Editing a nanobody against a small heat shock protein domain from Hadarchaeum

A cysteine sits on a strand of this target, with a second cysteine and two lysines nearby, offering a binder a greasy patch bordered by positive charge. The target is an SHSP (small heat shock protein) domain-containing protein from Hadarchaeum, and the binder is a nanobody. Every structure and ranking here is a computer prediction, and none comes from an experiment.

The target sequence: MVKLPMVAPEICAHYHSGQRYEIHVKLPMVKKENIELSFSKKGFCIKAPRDDVVFATCYKLELPVDTNRIKTKYYDVEGLLEIIAPLLKPVKTKRIPIE

The starting nanobody: QVQLQESGGGLVQAGGSLRLSCAASGRISSDYFRAWFRQTPGKEREFVAAIYIDFDFPLYADSVKGRLTISRGNAKNTVSLQMNVLKPDDTAVYYCAAIKDFSISEDDYWGQGTQVTVSS

Computed backbone of the complex, before any changes:
């Protein structure tokens, strides 16, 4: 039997105001129930089988996250996994006026 | 610059167990998976298992899931493949590797392979 190849999915991560990461993982035509997602404070690993390929990779985050407050949503039509990962220790910022 | 060396191959009866080990001669970047592939004559190498050591995140081919376990070895820079309930179809040369993704790359490291033979 021919073994399915594994490929790295496209990932975009956005860092929001010292508070959280917003991460998008492109998983076209993957069924939600087939997504395996595992987080640590330092990042995540994902495995998402599809009929012809298996998406798999690990992604390191520069700042530690709170694994107890991670939220996910999968958009089936777009094949897009949205992950919201709050920082473990949020960075405080201050708006500096331009004078 | 890094060399990988497999050990623990041999002959085993069907239903038996075998433990493979893979040692690295130097430091491997933390963005590499440590992996096992296998190959029978006349066929392409097929993926068996991989682990991303920093997250202790194992990945398995469907054909071996539940029977084979990849883990960190006890020695520094080692990984192990515990092989249980072996079948004749598991007979192959087993290669350890360090890979960045699941495509073949010039940046990947490969061992020389160890033979596993499962008699019926």

Numbering is sequential along each chain, rather than by an antibody scheme. That central cysteine is target Cys58, and the binder's Phe33, Tyr52 and Phe55 begin against it. Binder Asp54 pairs with target Lys60, while binder Phe47 and Phe102 meet target Met6 in the N-terminal loop. All edits are to the binder, and each variant is built on and compared with the working design, the best so far.

What does p.Ser103Asn do in CDR3?

Result: It ranks higher and becomes the working design. The serine has no lasting contact with the target, whereas the asparagine rests against target Ala8 and hydrogen bonds to its backbone. The longer side chain probably brings a polar group within reach of the main chain.

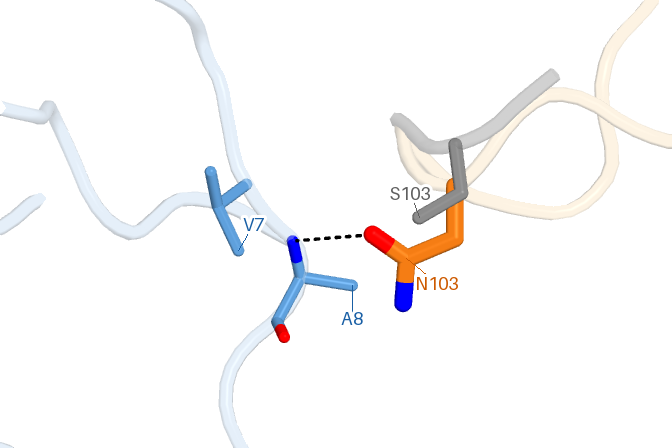
The p.Ser103Asn edit near target Val7 and Ala8, with the old side chain in gray, the new one in orange and target residues in blue. Only one of the repeated predictions is pictured each time, with dashes for its possible hydrogen bonds; the discussion ignores those that don't recur across predictions.

How does p.Phe33Arg/p.Asn103Thr fare?

Result: The calculation strongly disfavors it, and it is dropped. Phe33 in CDR1 lies against target Thr57 and Cys58, so arginine brings charge to a largely nonpolar contact. Threonine may also be too short to reach the Ala8 backbone. The model cannot place this variant reliably, and either edit could be responsible.

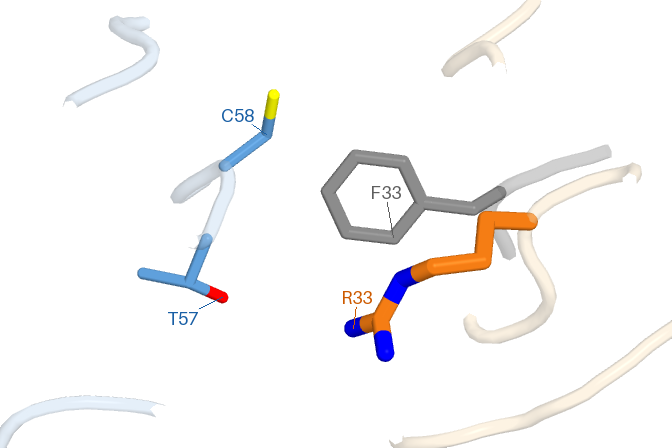
The p.Phe33Arg edit beside target Thr57 and Cys58.

What about p.Leu59Val in CDR2?

Result: It ranks far lower, so the leucine stays. Leu59 only grazes target Ile46, Lys47 and Ala56, yet with valine no dependable binding arrangement emerges. Such light contacts do not explain so large a fall.

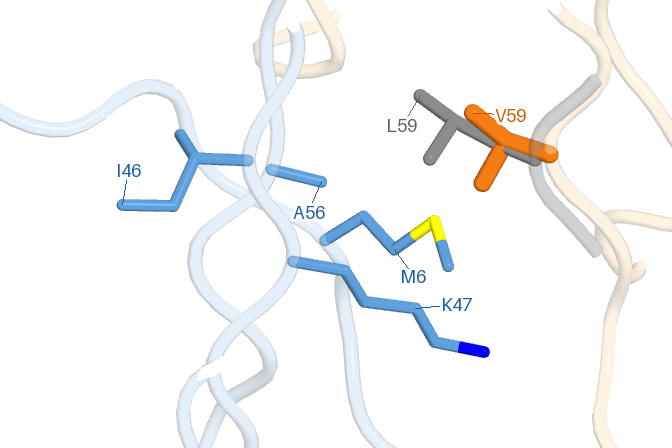
The p.Leu59Val edit near target Met6, Ile46, Lys47 and Ala56.

What happens with p.Asp101Glu?

Result: This edit is expected to hurt and is set aside. Asp101 in CDR3 sits against target Ala8, and with glutamate the placement becomes uncertain. Since the charge is unchanged, the extra length may fit poorly or disturb the loop.

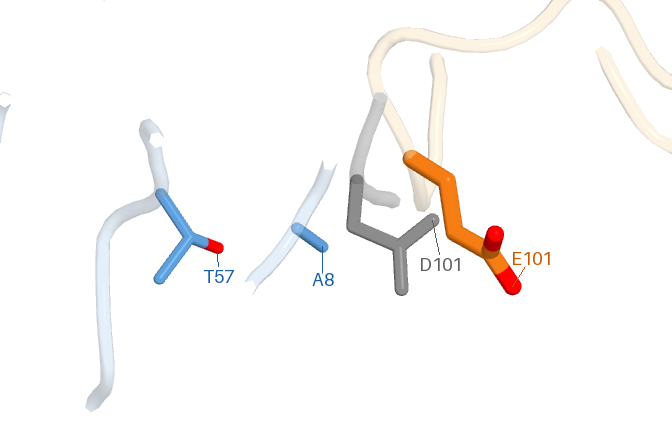
The p.Asp101Glu edit near target Ala8 and Thr57.

Where does p.Phe57Ser/p.Asp101Tyr/p.Asn103Ile land?

Result: It ranks far below the working design and is discarded, with no trustworthy model of the complex. Serine removes the CDR2 ring that covers target Ser38 and Cys45. Beside target Ala8, tyrosine adds bulk and isoleucine lacks a side chain that can hydrogen bond. Their effects cannot be separated.

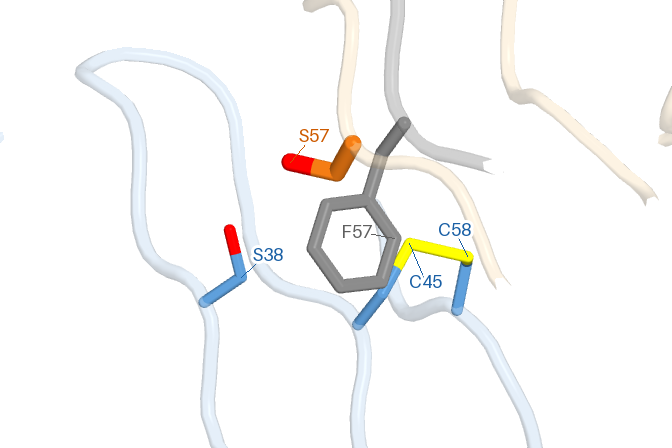
The p.Phe57Ser edit near target Ser38, Cys45 and Cys58.

How does the calculation treat p.Phe57Trp/p.Asp107Tyr?

Result: The pair is strongly favored, and both edits carry forward. Where phenylalanine meets target Ser38 and Cys45, tryptophan spreads over Cys45, Ile46, Lys47 and Cys58. Binder Leu59 also picks up target Met6, although binder Tyr60 loses its backbone hydrogen bond to target Lys47.

Position 107 in CDR3 makes no persistent target contact before or after. The broader ring covering more nonpolar surface is the likelier explanation, but neither edit is tested alone.

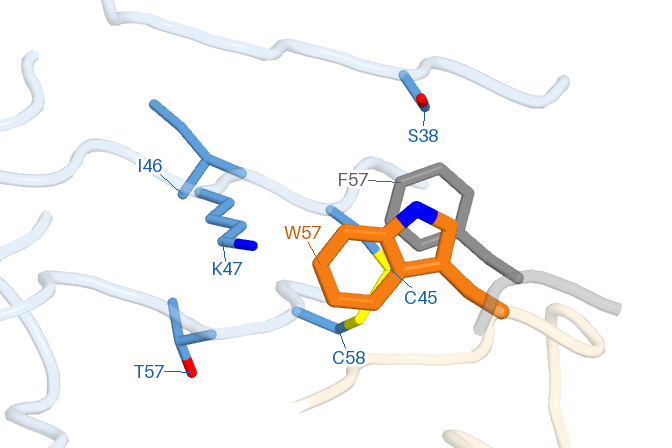
The p.Phe57Trp edit among target Ser38, Cys45, Ile46, Lys47 and Cys58.

What comes of p.Tyr52Arg/p.Asp101Tyr?

Result: A much lower ranking leaves the working design unchanged. Tyr52 in CDR2 leans on target Cys58, and arginine would put positive charge there, close to target Lys60. That could be unfavorable, but the Ala8 contact at binder position 101 changes too, and the predicted complex is too uncertain to assign blame.

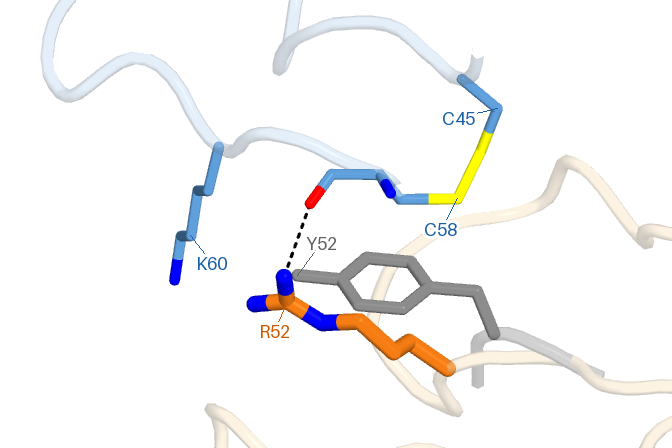
The p.Tyr52Arg edit near target Cys45, Cys58 and Lys60.

And p.Tyr52Ala/p.Leu59Tyr/p.Phe102Met?

Result: The combination is expected to hurt badly and is not kept. Alanine strips a ring from target Cys58, and tyrosine enlarges the side chain facing target Met6 and Lys47. Flexible methionine replaces the CDR3 ring lying on target Met6, Val7 and Ala56. Any of these might explain why the model finds no convincing fit.

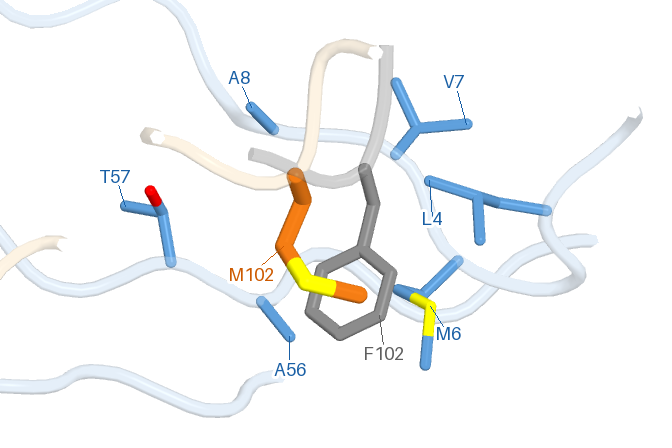
The p.Phe102Met edit near target Met6, Val7, Ala8 and Ala56.

What is the effect of p.Asp54Gln/p.Phe55Pro in CDR2?

Result: It is heavily disfavored and dropped. Asp54 forms a salt bridge with target Lys60, which neutral glutamine cannot do. Phe55 nestles against the target stretch from Lys42 to Cys45, plus Cys58 and Lys60. Proline removes that ring and constrains the backbone, so either loss could underlie the unreliable placement.

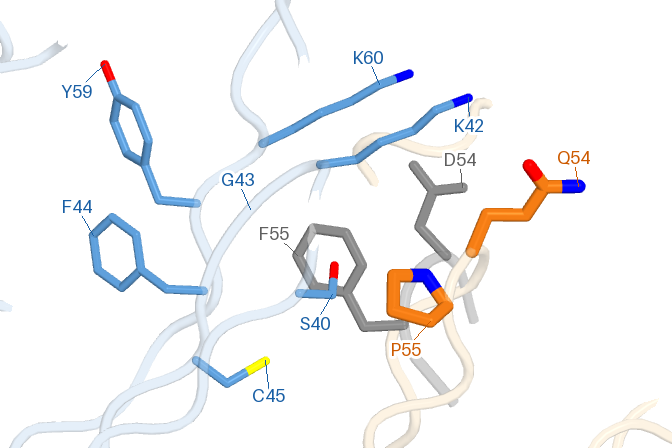
The p.Asp54Gln/p.Phe55Pro edits near target Lys42, Gly43, Phe44, Cys45 and Lys60.

How about p.Phe55Tyr/p.Asp101Ala?

Result: This variant ranks far lower and goes no further. Tyrosine keeps the ring but adds a hydroxyl, which may lack room near target Gly43 and Phe44. Alanine trims the side chain beside target Ala8. No reliable complex is predicted, and the hydroxyl alone cannot be blamed.

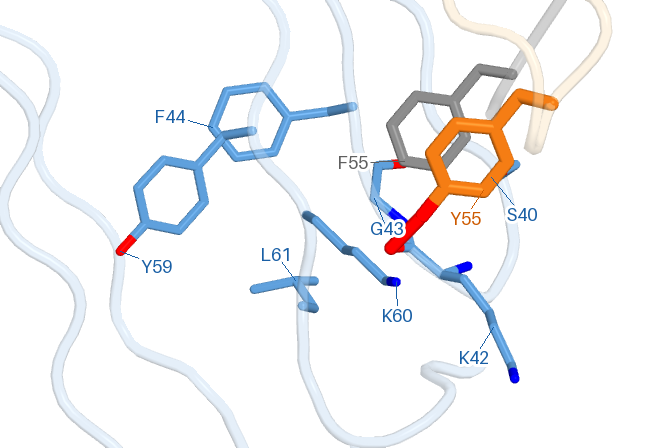
The p.Phe55Tyr edit near target Lys42, Gly43, Phe44 and Lys60.

What does p.Ile99Met/p.Ile104Pro do in CDR3?

Result: The calculation favors it, and both edits join the working design. Neither position touches the target consistently, before or after, so contacts do not explain the gain. Proline might steady the loop carrying binder Phe102 and Asn103, but that is conjecture.

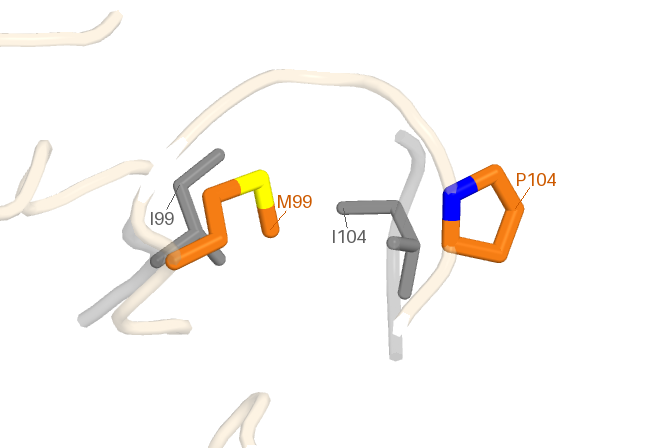
The p.Ile99Met/p.Ile104Pro edits, with no target residue close enough to draw.

How does p.Ser30Asp/p.Ile53Leu/p.Leu59Val compare?

Result: It ranks higher, and all three edits are kept. At this stage, positions 30 in CDR1 and 53 in CDR2 have no lasting target contact in either form. Valine preserves leucine's contacts with target Met6 and Lys47, so no new interaction accounts for the improvement.

The same valine is strongly disfavored when tried alone on an earlier design. Its effect evidently depends on its surroundings, perhaps including the nearby Trp57 that the binder now carries.

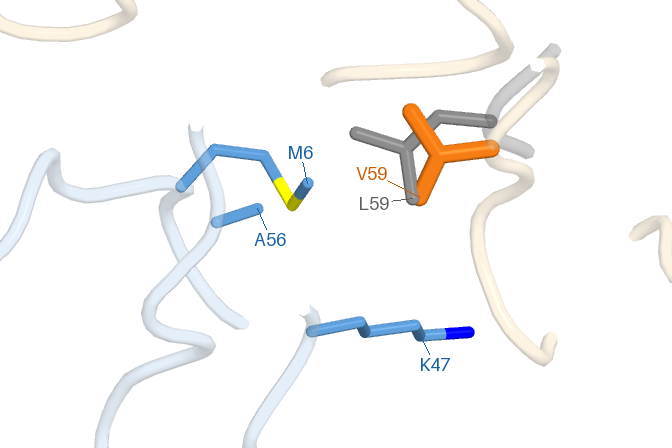
The p.Leu59Val edit beside target Met6, Lys47 and Ala56.

What follows from p.Val59Phe/p.Asn103Val?

Result: The ranking falls sharply, and neither edit is kept. Phenylalanine extends valine's contacts to target Ala56 and Cys58, while Val103 gives up the hold on target Ala8. Binder Phe33 loses target Thr57 and Cys58, and binder Trp57 trades target Lys47 for Glu36.

A new salt bridge from binder Asp30 to target Lys60 and a hydrogen bond from binder Tyr52 to target Thr57 do not compensate. The added ring may crowd its neighbors, though the lost Ala8 bond could matter as much.

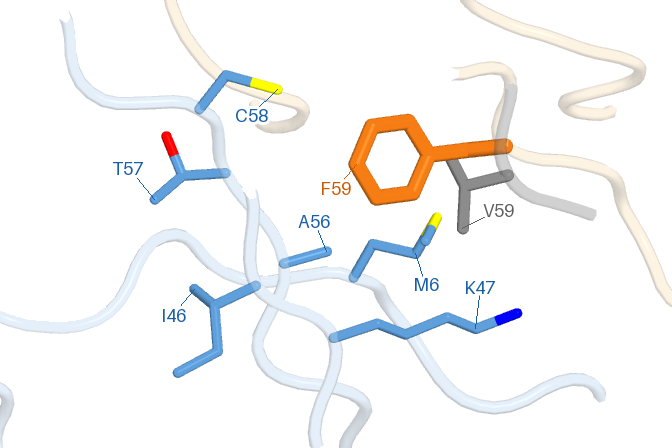
The p.Val59Phe edit near target Met6, Lys47, Ala56 and Cys58.

Where does p.Asp31Tyr/p.Trp57Tyr/p.Phe102Ile rank?

Result: Far lower, so it is set aside. Tyr31 in CDR1 loses aspartate's faint contact with target Lys60. Tyr57 keeps target Cys45 and Cys58 but not Ile46 or Lys47, and Ile102 exchanges target Ala56 for Ala8 while retaining Met6 and Val7.

The whole nanobody shifts. Binder Phe33 leaves target Thr57 and Cys58 for Leu4, binder Phe37 and Phe47 gain target Val2 and Leu4 respectively, and binder Glu46 loses target Lys3. The smaller side chains at 57 and 102 may hold the original orientation less well.

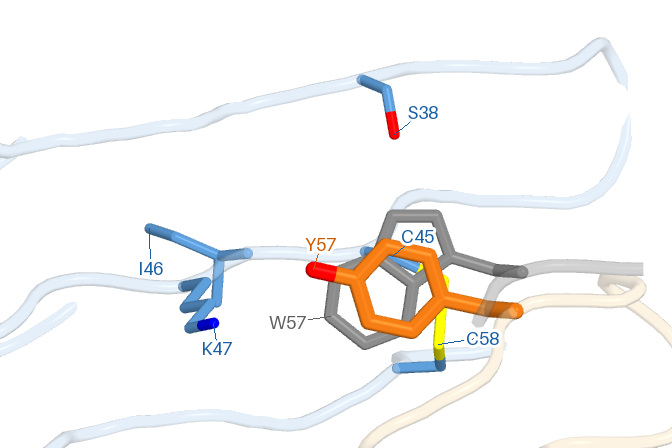
The p.Trp57Tyr edit near target Cys45, Ile46, Lys47 and Cys58.

What about p.Asp54Gln/p.Phe55Met/p.Asn103Met?

Result: It is strongly disfavored and rejected, with no credible docking. The edits remove the charge paired with target Lys60, the flat ring near target Gly43 and the amide that bonds to target Ala8. Methionine is hydrophobic but probably a poor substitute for either ring or amide, though no edit is isolated here.

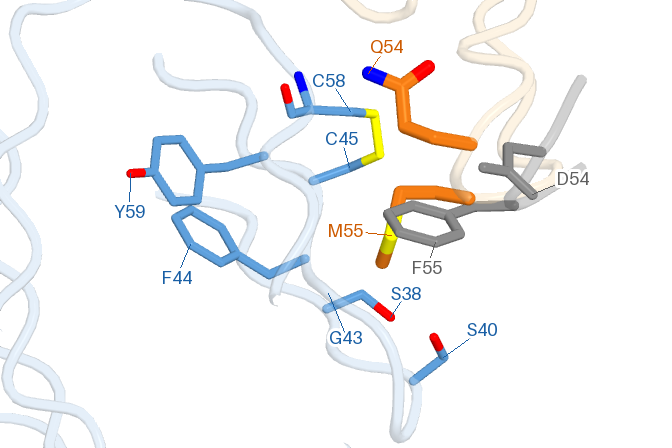
The p.Asp54Gln/p.Phe55Met edits near target Gly43, Phe44, Cys45 and Cys58.

What does p.Tyr52Leu do?

Result: It is expected to hurt greatly, so tyrosine remains. Leucine could in principle cover target Cys58, yet the model no longer settles on a complex. This single edit suggests that hydrophobicity is not enough, and that the ring or its hydroxyl matters, consistent with the arginine and alanine variants.

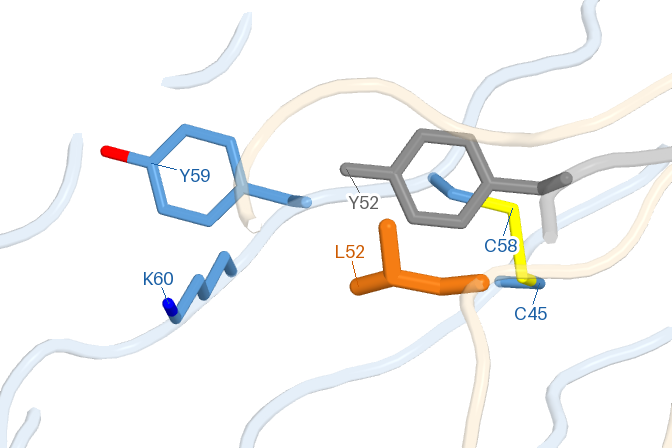
The p.Tyr52Leu edit near target Cys45, Cys58 and Lys60.

The best design overall carries p.Ser30Asp/p.Ile53Leu/p.Phe57Trp/p.Leu59Val/p.Ile99Met/p.Ser103Asn/p.Ile104Pro/p.Asp107Tyr. It ranks far above the start, and its interface is confidently predicted.

Its sequence: QVQLQESGGGLVQAGGSLRLSCAASGRISDDYFRAWFRQTPGKEREFVAAIYLDFDWPVYADSVKGRLTISRGNAKNTVSLQMNVLKPDDTAVYYCAAMKDFNPSEYDYWGQGTQVTVSS

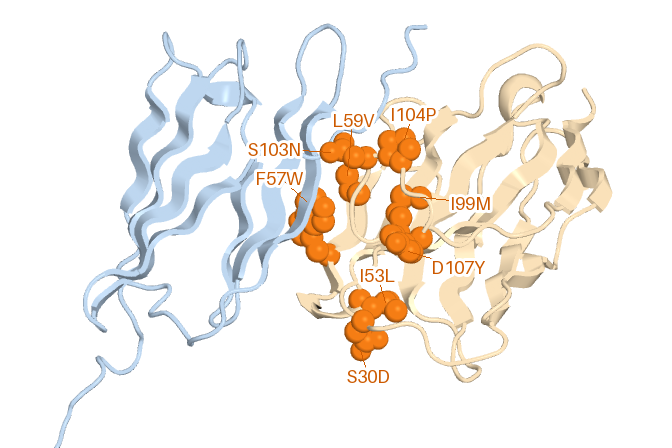
The final complex, with the target in pale blue, the binder in pale orange and side chains that differ from the start as orange spheres.

For this target, the predictions favor aromatic cover over Cys58 and Cys45, supplied by binder Phe33, Tyr52, Phe55 and a broad Trp57. Tyr52 has the most direct support, since the others change only in combinations. At the edges, binder Asp54 and Glu46 pair with target Lys60 and Lys3, and binder Tyr60 again makes its backbone hydrogen bond to target Lys47.

Along the target's N-terminal loop, the favored arrangement has binder Phe47 and Phe102 on Met6, with a short Asp101 and a hydrogen-bonding Asn103 at Ala8. Position 59 appears to suit an aliphatic side chain, whose best size depends on context. The calculation disfavors variants that shrink or charge the central rings, put a ring at 59, replace Asp54 or Asp101, or give up the asparagine's bond to the target backbone.